The target was a PriCT-2 domain-containing protein from Eubacteriales: MTNLIEILDYIEPAMLEYTDWLMVGMALKEGGYAVEVWDQWSARDMHRYRFGECQKKWDGFHGNQSQ

The starting antibody Fv, numbered sequentially along each chain, was: VH: QVHLVQSGAEVKKPGASVKVSCKASGYGFTRYVAHWVRQAPGQRLEWMGWIHPASGVTRYSQKFQDRVTITRDTSASTAYMELSSLRSEDTAVYYCALVDLLSGDGFFGIWGQGTMVTVSS VL: DIVMTQSPDSLAVSLGERATINCKSSQNLLYKHDGDNDLAWYQQKPGQPPKLLFYWGSSRQSGVPDRFSGSGSGTDFTLTISSLQAEDVAVYYCHQNNDSPLTFGGGTKVEIK

Predicted complex (target, then binder):
């Protein structure tokens, strides 16, 4: 089975709409990957990359919602 | 806690290059984006560029794009900034500054002590 | 480029009195996808690197005294020192990370009157 990291090599973050970019992060978190995977991949879009945005959004995905 | 130590002051002639190092001590070097910011005497801070610690992706200020190279050596926990074709107006204190990717705020929480680079004939 | 304009350029305030520093951005710094203002404040004392005081406009960095406060949104931001102390003599800079190039204000030098 091709893992999500291998699939990311074929997807350019610069070509994604913001909501699709968020969906990649959600898929990575659901798949048990660390936020660093999403952040490192996101930095390939050096023009839109925002420092710490991955961590901030990641904390708000399903597994980190506050009660 | 991460501490930054920069290389010592440099005196250069116009047309030369300078390479400033910024060594992180502590742990977690790869969780920080390294930025370089300079400050000419009596002037505001001026951002030069950044390097992502894990991927090595860089982005430079357009002003410096043709003359600046930012690199890192993760095994040495060190970031570098090289500025070529120096001019007298490049006389400044050069800072490395880190953004903690885990904090989520994206601002410079950790600064090196600064490296004075003087460009004169 | 986003231009950051600080006022005043310098400010002399008596010990224990209020110091107010303004920063205006040429573009809205509110990030539409999270609602945070992409604005920070730094303090810089002579011979030292800058020190982060506030991020997201009003969020206090750990270790920053309660007499400091940050406020504002969008394009207009304020740093206030409610009761100036001798150790607060410094140059204060606002900074935006909304868009590249990252830019700083021209600074406000705070002195004791």
């Amino acid at each position: 089975m091709t893992n999500l990291i291998e699939i990311l090599d074929y997807i350019e973050p610069a070509m994604l709409e913001y909501t699709d970019w968020l969906m990649v992060g959600m898929a990575l978190k659901e798949g048990g990957y660390a936020v660093e995977v999403w952040d490192q991949w996101s930095a390939r879009d050096m023009h839109r990359y925002r420092f710490g945005e991955c961590q901030k959004k990641w904390d708000g995905f399903h597994g980190n919602q506050s009660q | 806690q991460v501490h930054l130590v920069q290389s010592g002051a440099e005196v250069k002639k116009p047309g030369a290059s300078v390479k400033v190092s910024c060594k992180a001590s502590g742990y977690g070097f790869t969780r920080y984006v390294a930025h370089w910011v300079r400050q000419a005497p009596g002037q505001r801070l001026e951002w030069m560029g950044w390097i992502h610690p894990a991927s090595g992706v860089t982005r430079y200020s357009q002003k410096f794009q043709d003359r600046v190279t930012i690199t890192r050596d993760t095994s040495a926990s060190t970031a570098y900034m090289e500025l070529s074709s120096l001019r007298s107006e490049d006389t400044a204190v050069y800072y490395c500054a880190l953004v903690d990717l885990l904090s989520g705020d994206g601002f410079f929480g950790i600064w090196g002590q600064g490296t004075m680079v003087t460009v004169s004939s | 480029d986003i231009v950051m304009t600080q006022s005043p350029d310098s400010l002399a305030v008596s010990l224990g009195e209020r110091a107010t520093i303004n920063c205006k951005s040429s573009q809205n710094l509110l990030y539409k996808h999270d609602g945070d203002n992409d604005l920070a404040w730094y303090q810089q004392k002579p011979g030292q690197p800058p020190k982060l005081l506030f991020y997201w406009g009003s969020s206090r960095q750990s270790g920053v005294p309660d007499r400091f406060s940050g406020s504002g949104s969008g394009t207009d931001f304020t740093l206030t020192i409610s009761s100036l102390q001798a150790e607060d003599v410094a140059v204060y800079y606002c900074h935006q990370n909304n868009d590249s190039p990252l830019t700083f204000g021209g600074g406000t030098k705070v002195e004791i009157k």

All structures and binding outcomes described here were computed predictions rather than measurements.

The first design put tryptophan in place of H:Val57, a CDR-H2 residue that rested against the target's Ala43 (H: and L: mark the heavy and light chains; target residues have no prefix). Its predicted affinity trailed that of the starting design, which was retained. The tryptophan lay against Arg44 and H:Leu101 reached Asp39, but H:Trp50 lost Met46 and H:Arg59 lost its hydrogen bonds to His47. The bulky ring probably displaced its neighbours.

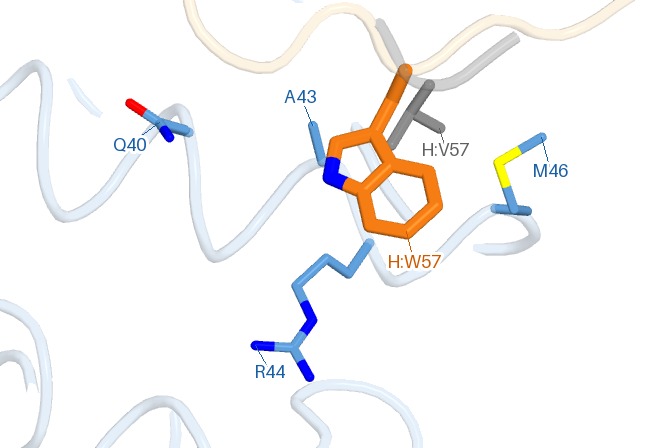
Tryptophan in place of H:Val57 near Ala43 and Arg44, with the old side chain gray, the new one orange and target residues blue. The close-ups each come from a single predicted structure, whose polar contacts are dashed; only those that persist from model to model count as bonds in the text.

The second design combined glutamine in place of H:His52, tryptophan in place of L:Asp38 and tyrosine in place of L:Trp56. The CDR-H2 histidine had hydrogen-bonded to Asp39 and touched Gln40, Ala43 and Tyr49, the CDR-L1 aspartate had paired with Arg50, and the CDR-L2 tryptophan had lain against Lys56. This variant was expected to be less able to bind than the starting design. Glutamine kept only Asp39 and Gln40, while the new rings met Arg50 and Lys56. Elsewhere, CDR-H3 and CDR-L3 gained contacts as CDR-H2 shed others. Losing the salt bridge and the histidine's packing may have mattered, but no edit was isolated.

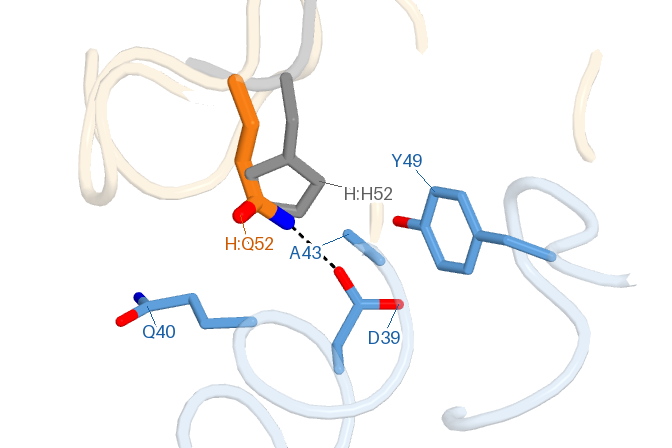
Glutamine in place of H:His52, with Asp39, Gln40, Ala43 and Tyr49.

Next came lysine in place of H:Trp50, whose ring in CDR-H2 contacted Met46, Tyr49 and Phe51. Predicted affinity was greatly reduced relative to the starting design. No reliable bound structure emerged, but a slender, charged side chain was presumably a poor match for this hydrophobic patch.

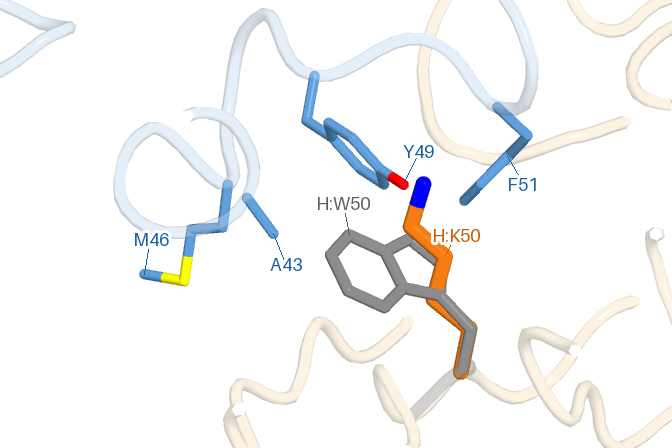
Lysine in place of H:Trp50, overlaid on the earlier pose beside Met46, Tyr49 and Phe51.

The fourth design had threonine in place of H:Leu101, which met Phe51 from CDR-H3. Set against the best design so far, it was computed to bind worse. Threonine only grazed Asp39, Tyr49 and Gly52, although H:Leu102 gained contact with Glu36. The shorter, more polar side chain apparently could not cover Phe51 as leucine had.

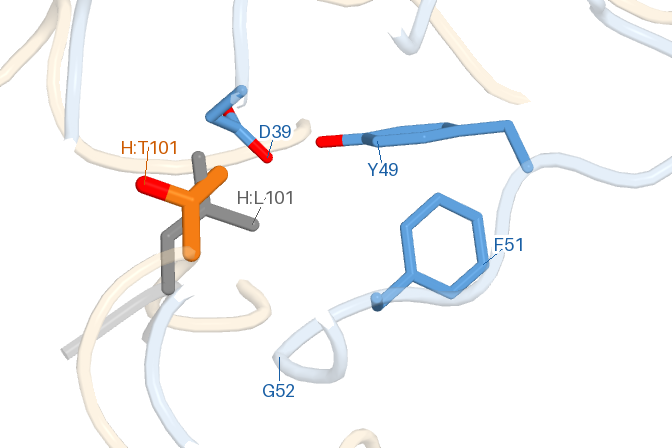
Threonine in place of H:Leu101, with Asp39, Tyr49, Phe51 and Gly52.

The fifth design carried lysine in place of H:Leu101, arginine in place of L:Tyr31 and valine in place of L:His33. The leucine had covered Phe51. In CDR-L1, the tyrosine had touched Arg50 and hydrogen-bonded to Glu53, while the histidine had touched Tyr18 and made a backbone hydrogen bond to Lys57. Predicted binding worsened sharply from the starting design, and the complex could not be modelled with confidence. Positive charge near Phe51 or Arg50 was one plausible cause.

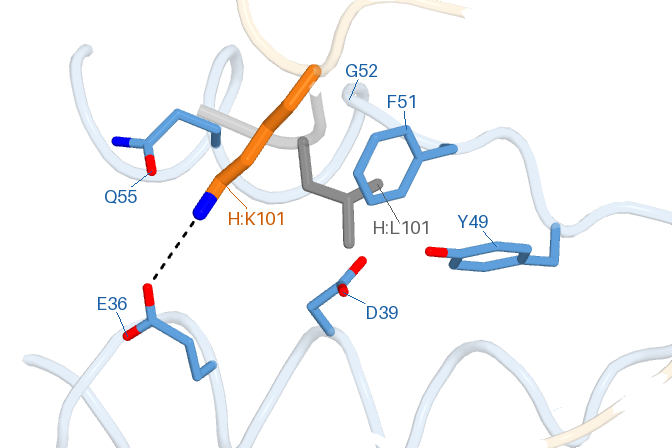
Lysine in place of H:Leu101, with Glu36, Asp39, Tyr49 and Phe51.

The sixth design introduced asparagine in place of L:Gly35 in CDR-L1, and tyrosine in place of both L:Asn98 and L:Ser100 in CDR-L3. Of the old residues, only L:Asn98 even brushed the target, at Arg50. The modelled interface was likely worse than that of the best design so far. L:Tyr98 made a backbone hydrogen bond to Arg50, L:Tyr100 bonded to the Tyr49 backbone and touched Phe51, and L:Asn35 found no steady partner. However, H:Arg59 lost its hold on His47, which may have outweighed these gains.

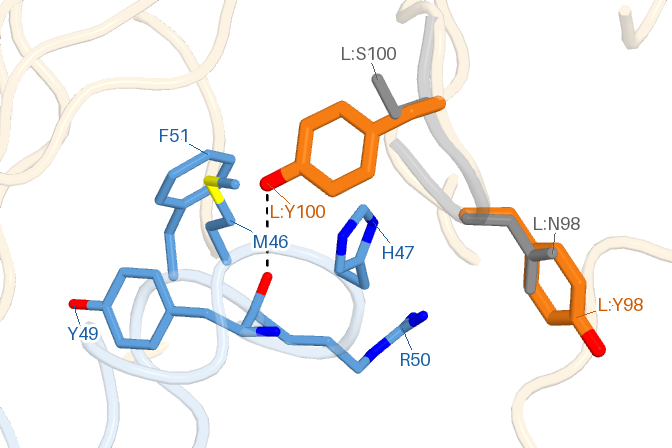
Tyrosines in place of L:Ser100 and L:Asn98, with His47, Tyr49, Arg50 and Phe51.

The seventh design had methionine in place of H:Val99, glutamine in place of H:Gly104 and threonine in place of L:Asp36. In CDR-H3, the valine had contacted Phe51 and the glycine had skimmed Phe51, Gly52 and Lys56, while the CDR-L1 aspartate had formed a salt bridge with Lys56. The predicted affinity fell far below that of the starting design, with no dependable pose. Crowding and the loss of a charge pair were both possible reasons.

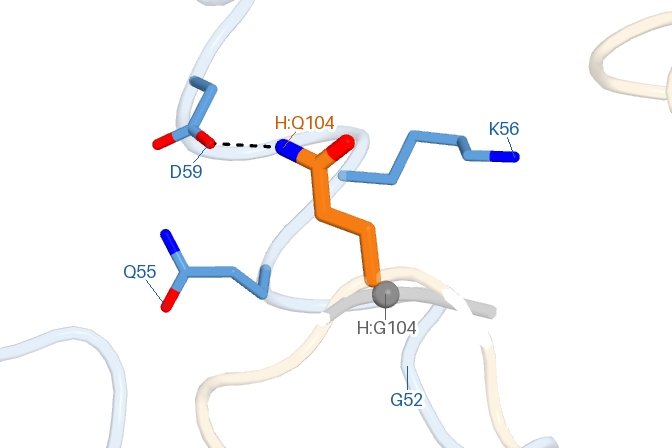
Glutamine in place of H:Gly104, with Gly52, Gln55, Lys56 and Asp59.

Tryptophan in place of H:Val57 then returned, alongside threonine in place of L:His33 and glutamate in place of L:Asn98. The valine had met Ala43, the histidine Tyr18 and Lys57, and the asparagine, faintly, Arg50. This variant was expected to be far less able to bind than the best design so far, and its placement was uncertain. Since the tryptophan alone had cost less, the light-chain edits probably added to the damage.

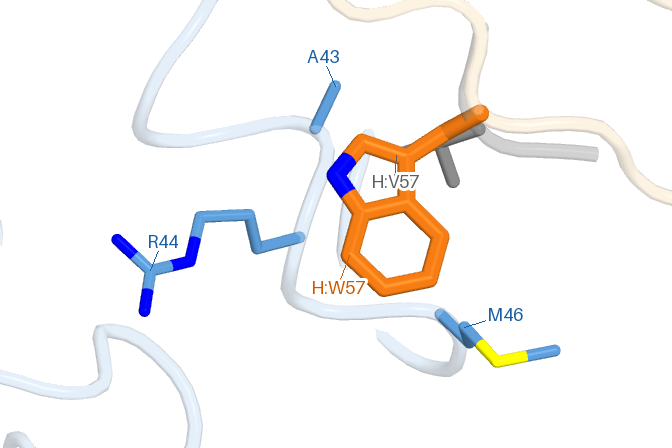
Tryptophan in place of H:Val57, with Ala43, Arg44 and Met46.

The ninth design put aspartate in place of H:His52, the hydrogen-bond partner of Asp39. Computed affinity was much reduced from the starting design. The new contacts could not be established, but an acid facing Asp39 would probably be repelled, and would also lack the ring that had rested on Tyr49.

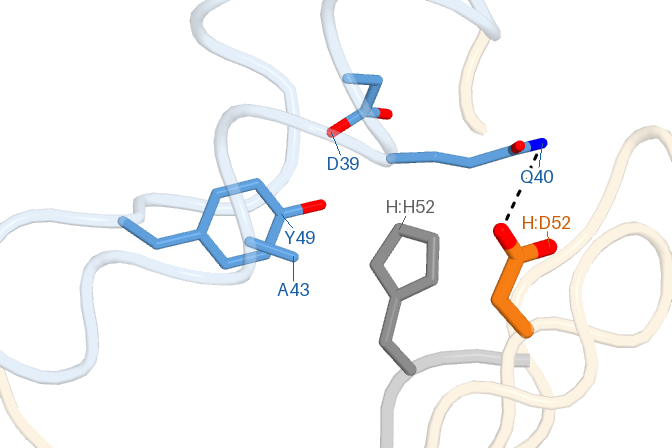
Aspartate in place of H:His52, with Asp39, Gln40, Ala43 and Tyr49.

The tenth design had lysine in place of L:Asp34, which formed a salt bridge from CDR-L1 to Lys56. Compared with the best design so far, still the starting one, it was predicted to bind far worse. No trustworthy complex was obtained, but reversing the charge likely turned attraction to Lys56 into repulsion.

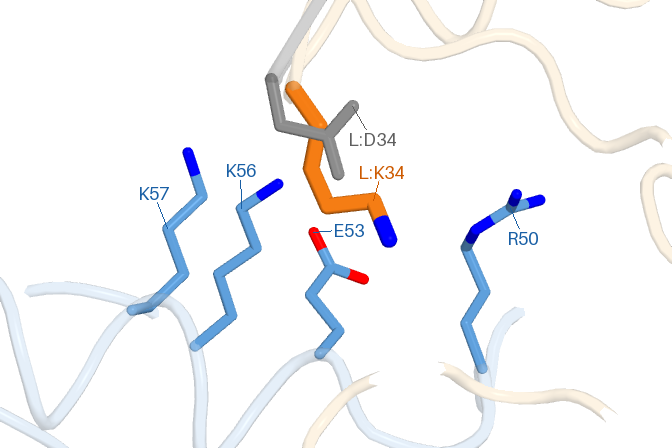
Lysine in place of L:Asp34, with Arg50, Glu53, Lys56 and Lys57.

The eleventh design had isoleucine in place of H:Asp105, a CDR-H3 residue that only grazed Phe51. Predicted binding improved over the starting design, and the edit was carried forward. Isoleucine made no lasting target contact, but H:Leu102 now rested on Glu36. The benefit was probably indirect, through loop shape or the removal of a charge. The Glu36 contact was no guarantee of improvement, having also appeared with threonine in place of H:Leu101.

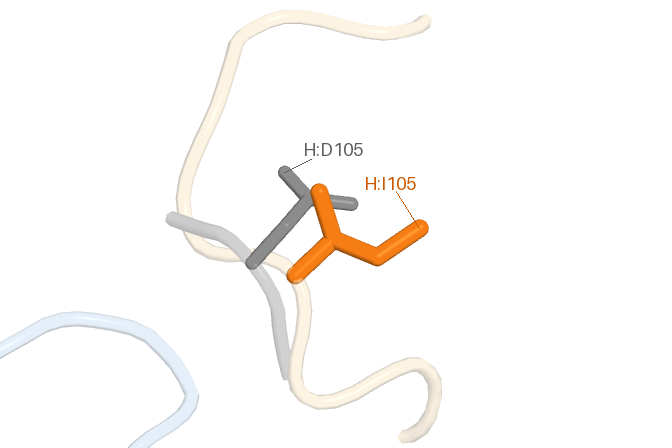
Isoleucine in place of H:Asp105, with no target residue near enough to draw.

The twelfth design added asparagine in place of H:Arg31, threonine in place of H:Ser55 and methionine in place of H:Phe108, one in each heavy-chain CDR. The serine had lightly touched Gln40 and Ala43, and the others had no consistent contacts. The modelled interface was likely better than that of the best design so far, and all three edits were kept. H:Thr55 settled against Gln40 as H:His52 left it, H:Asn31 brushed Glu36, and H:Met108 found no steady partner. Threonine's extra methyl group may have helped, though it was not tested alone.

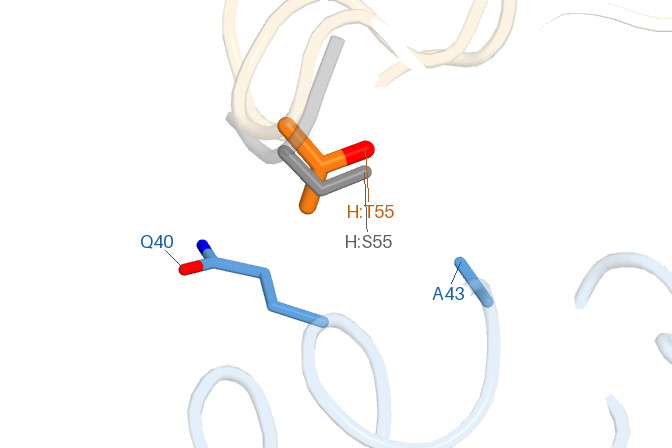
Threonine in place of H:Ser55, with Gln40 and Ala43.

Leucine in place of H:Pro53 followed, at a CDR-H2 position with no stable target contact. The predicted affinity exceeded that of the best design so far, and the edit was retained. Leucine did not engage the target either, and H:Val99 lost its contact with Phe51, so the contacts did not explain the gain. Removing proline's backbone constraint may have let the loop settle more favourably.

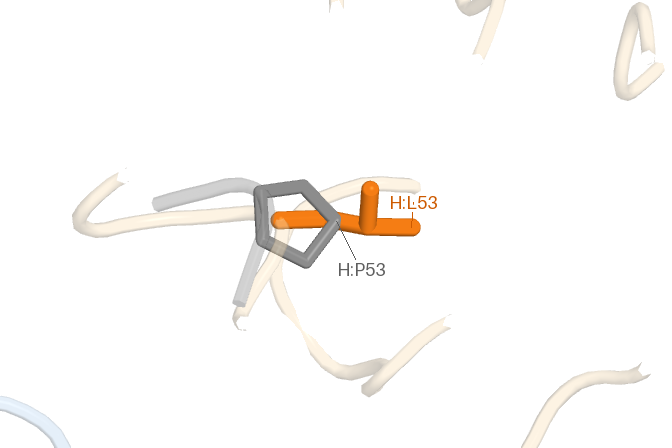
Leucine in place of H:Pro53, with no target residue near enough to draw.

The fourteenth design put leucine in place of H:Trp50, which still spanned Met46, Tyr49 and Phe51. It was expected to be less able to bind than the best design so far and was set aside. Leucine reached only Phe51, and H:Arg59 lost its bond to the His47 backbone. Together with the lysine result, this suggested that the position needed breadth as well as hydrophobicity.

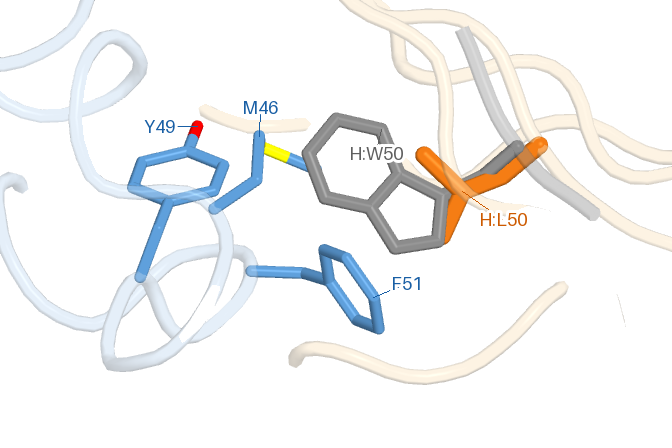
Leucine in place of H:Trp50, with Met46, Tyr49 and Phe51.

The fifteenth design had leucine in place of H:Val33, which touched Phe51 from CDR-H1. Predicted affinity was essentially unchanged from the best design so far, and the edit was not kept. Leucine contacted Tyr49 as well as Phe51, suggesting room for a slightly larger hydrophobic residue but little to gain from it.

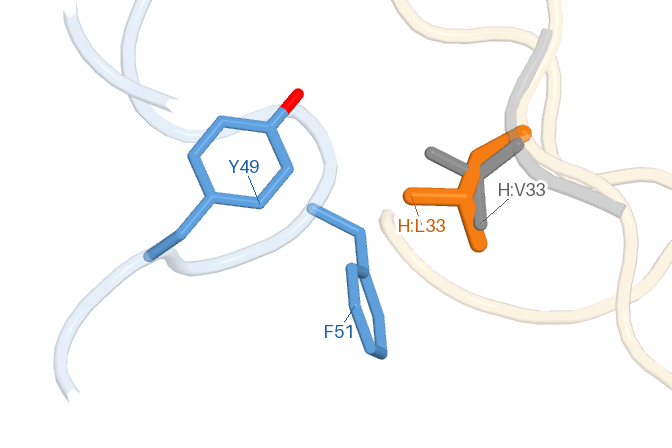
Leucine in place of H:Val33, with Tyr49 and Phe51.

The best design overall was the thirteenth, predicted to bind far better than the start. It carried H:Asn31, H:Leu53, H:Thr55, H:Ile105 and H:Met108, with the light chain unchanged: VH: QVHLVQSGAEVKKPGASVKVSCKASGYGFTNYVAHWVRQAPGQRLEWMGWIHLATGVTRYSQKFQDRVTITRDTSASTAYMELSSLRSEDTAVYYCALVDLLSGIGFMGIWGQGTMVTVSS VL: DIVMTQSPDSLAVSLGERATINCKSSQNLLYKHDGDNDLAWYQQKPGQPPKLLFYWGSSRQSGVPDRFSGSGSGTDFTLTISSLQAEDVAVYYCHQNNDSPLTFGGGTKVEIK

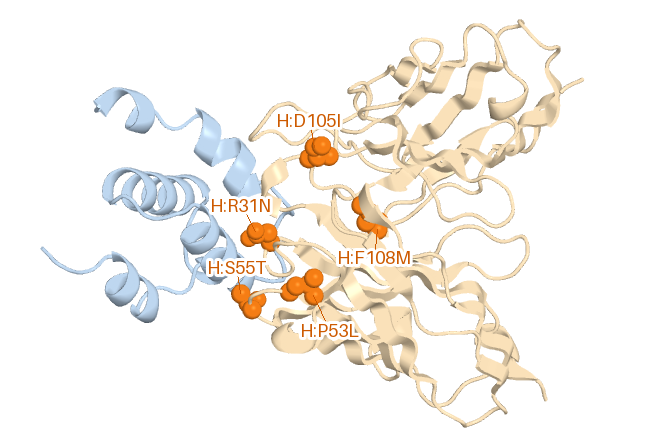
The final complex, with the target pale blue, the binder pale orange and the side chains that differ from the start as orange spheres.

Overall, the predictions favoured a binder that surrounded Phe51 with aliphatic side chains at H:Val33 and H:Leu101, the ring of H:His35, and a broad aromatic at H:Trp50 that also covered Met46 and Tyr49. Nearby, they favoured a hydrogen-bonding ring at H:His52 for Asp39 and Tyr49, compact residues at H:Ala54, H:Thr55 and H:Val57 against the helix bearing Gln40 and Ala43, and H:Arg59 bonded to the Met46 and His47 backbone. In the light chain, the preferred designs kept L:Asp34 and L:Asp36 opposite Lys56, L:Asp38 opposite Arg50, and the rings of L:Tyr31, L:His33 and L:Trp56 against Glu53, Tyr18 and Lys56, respectively. The predictions disfavoured like charges facing Asp39 or Lys56, smaller or charged replacements around Phe51, and bulk that disturbed the His47 contacts. The predicted gains came from heavy-chain edits at or beyond the edge of the interface that left this core largely intact.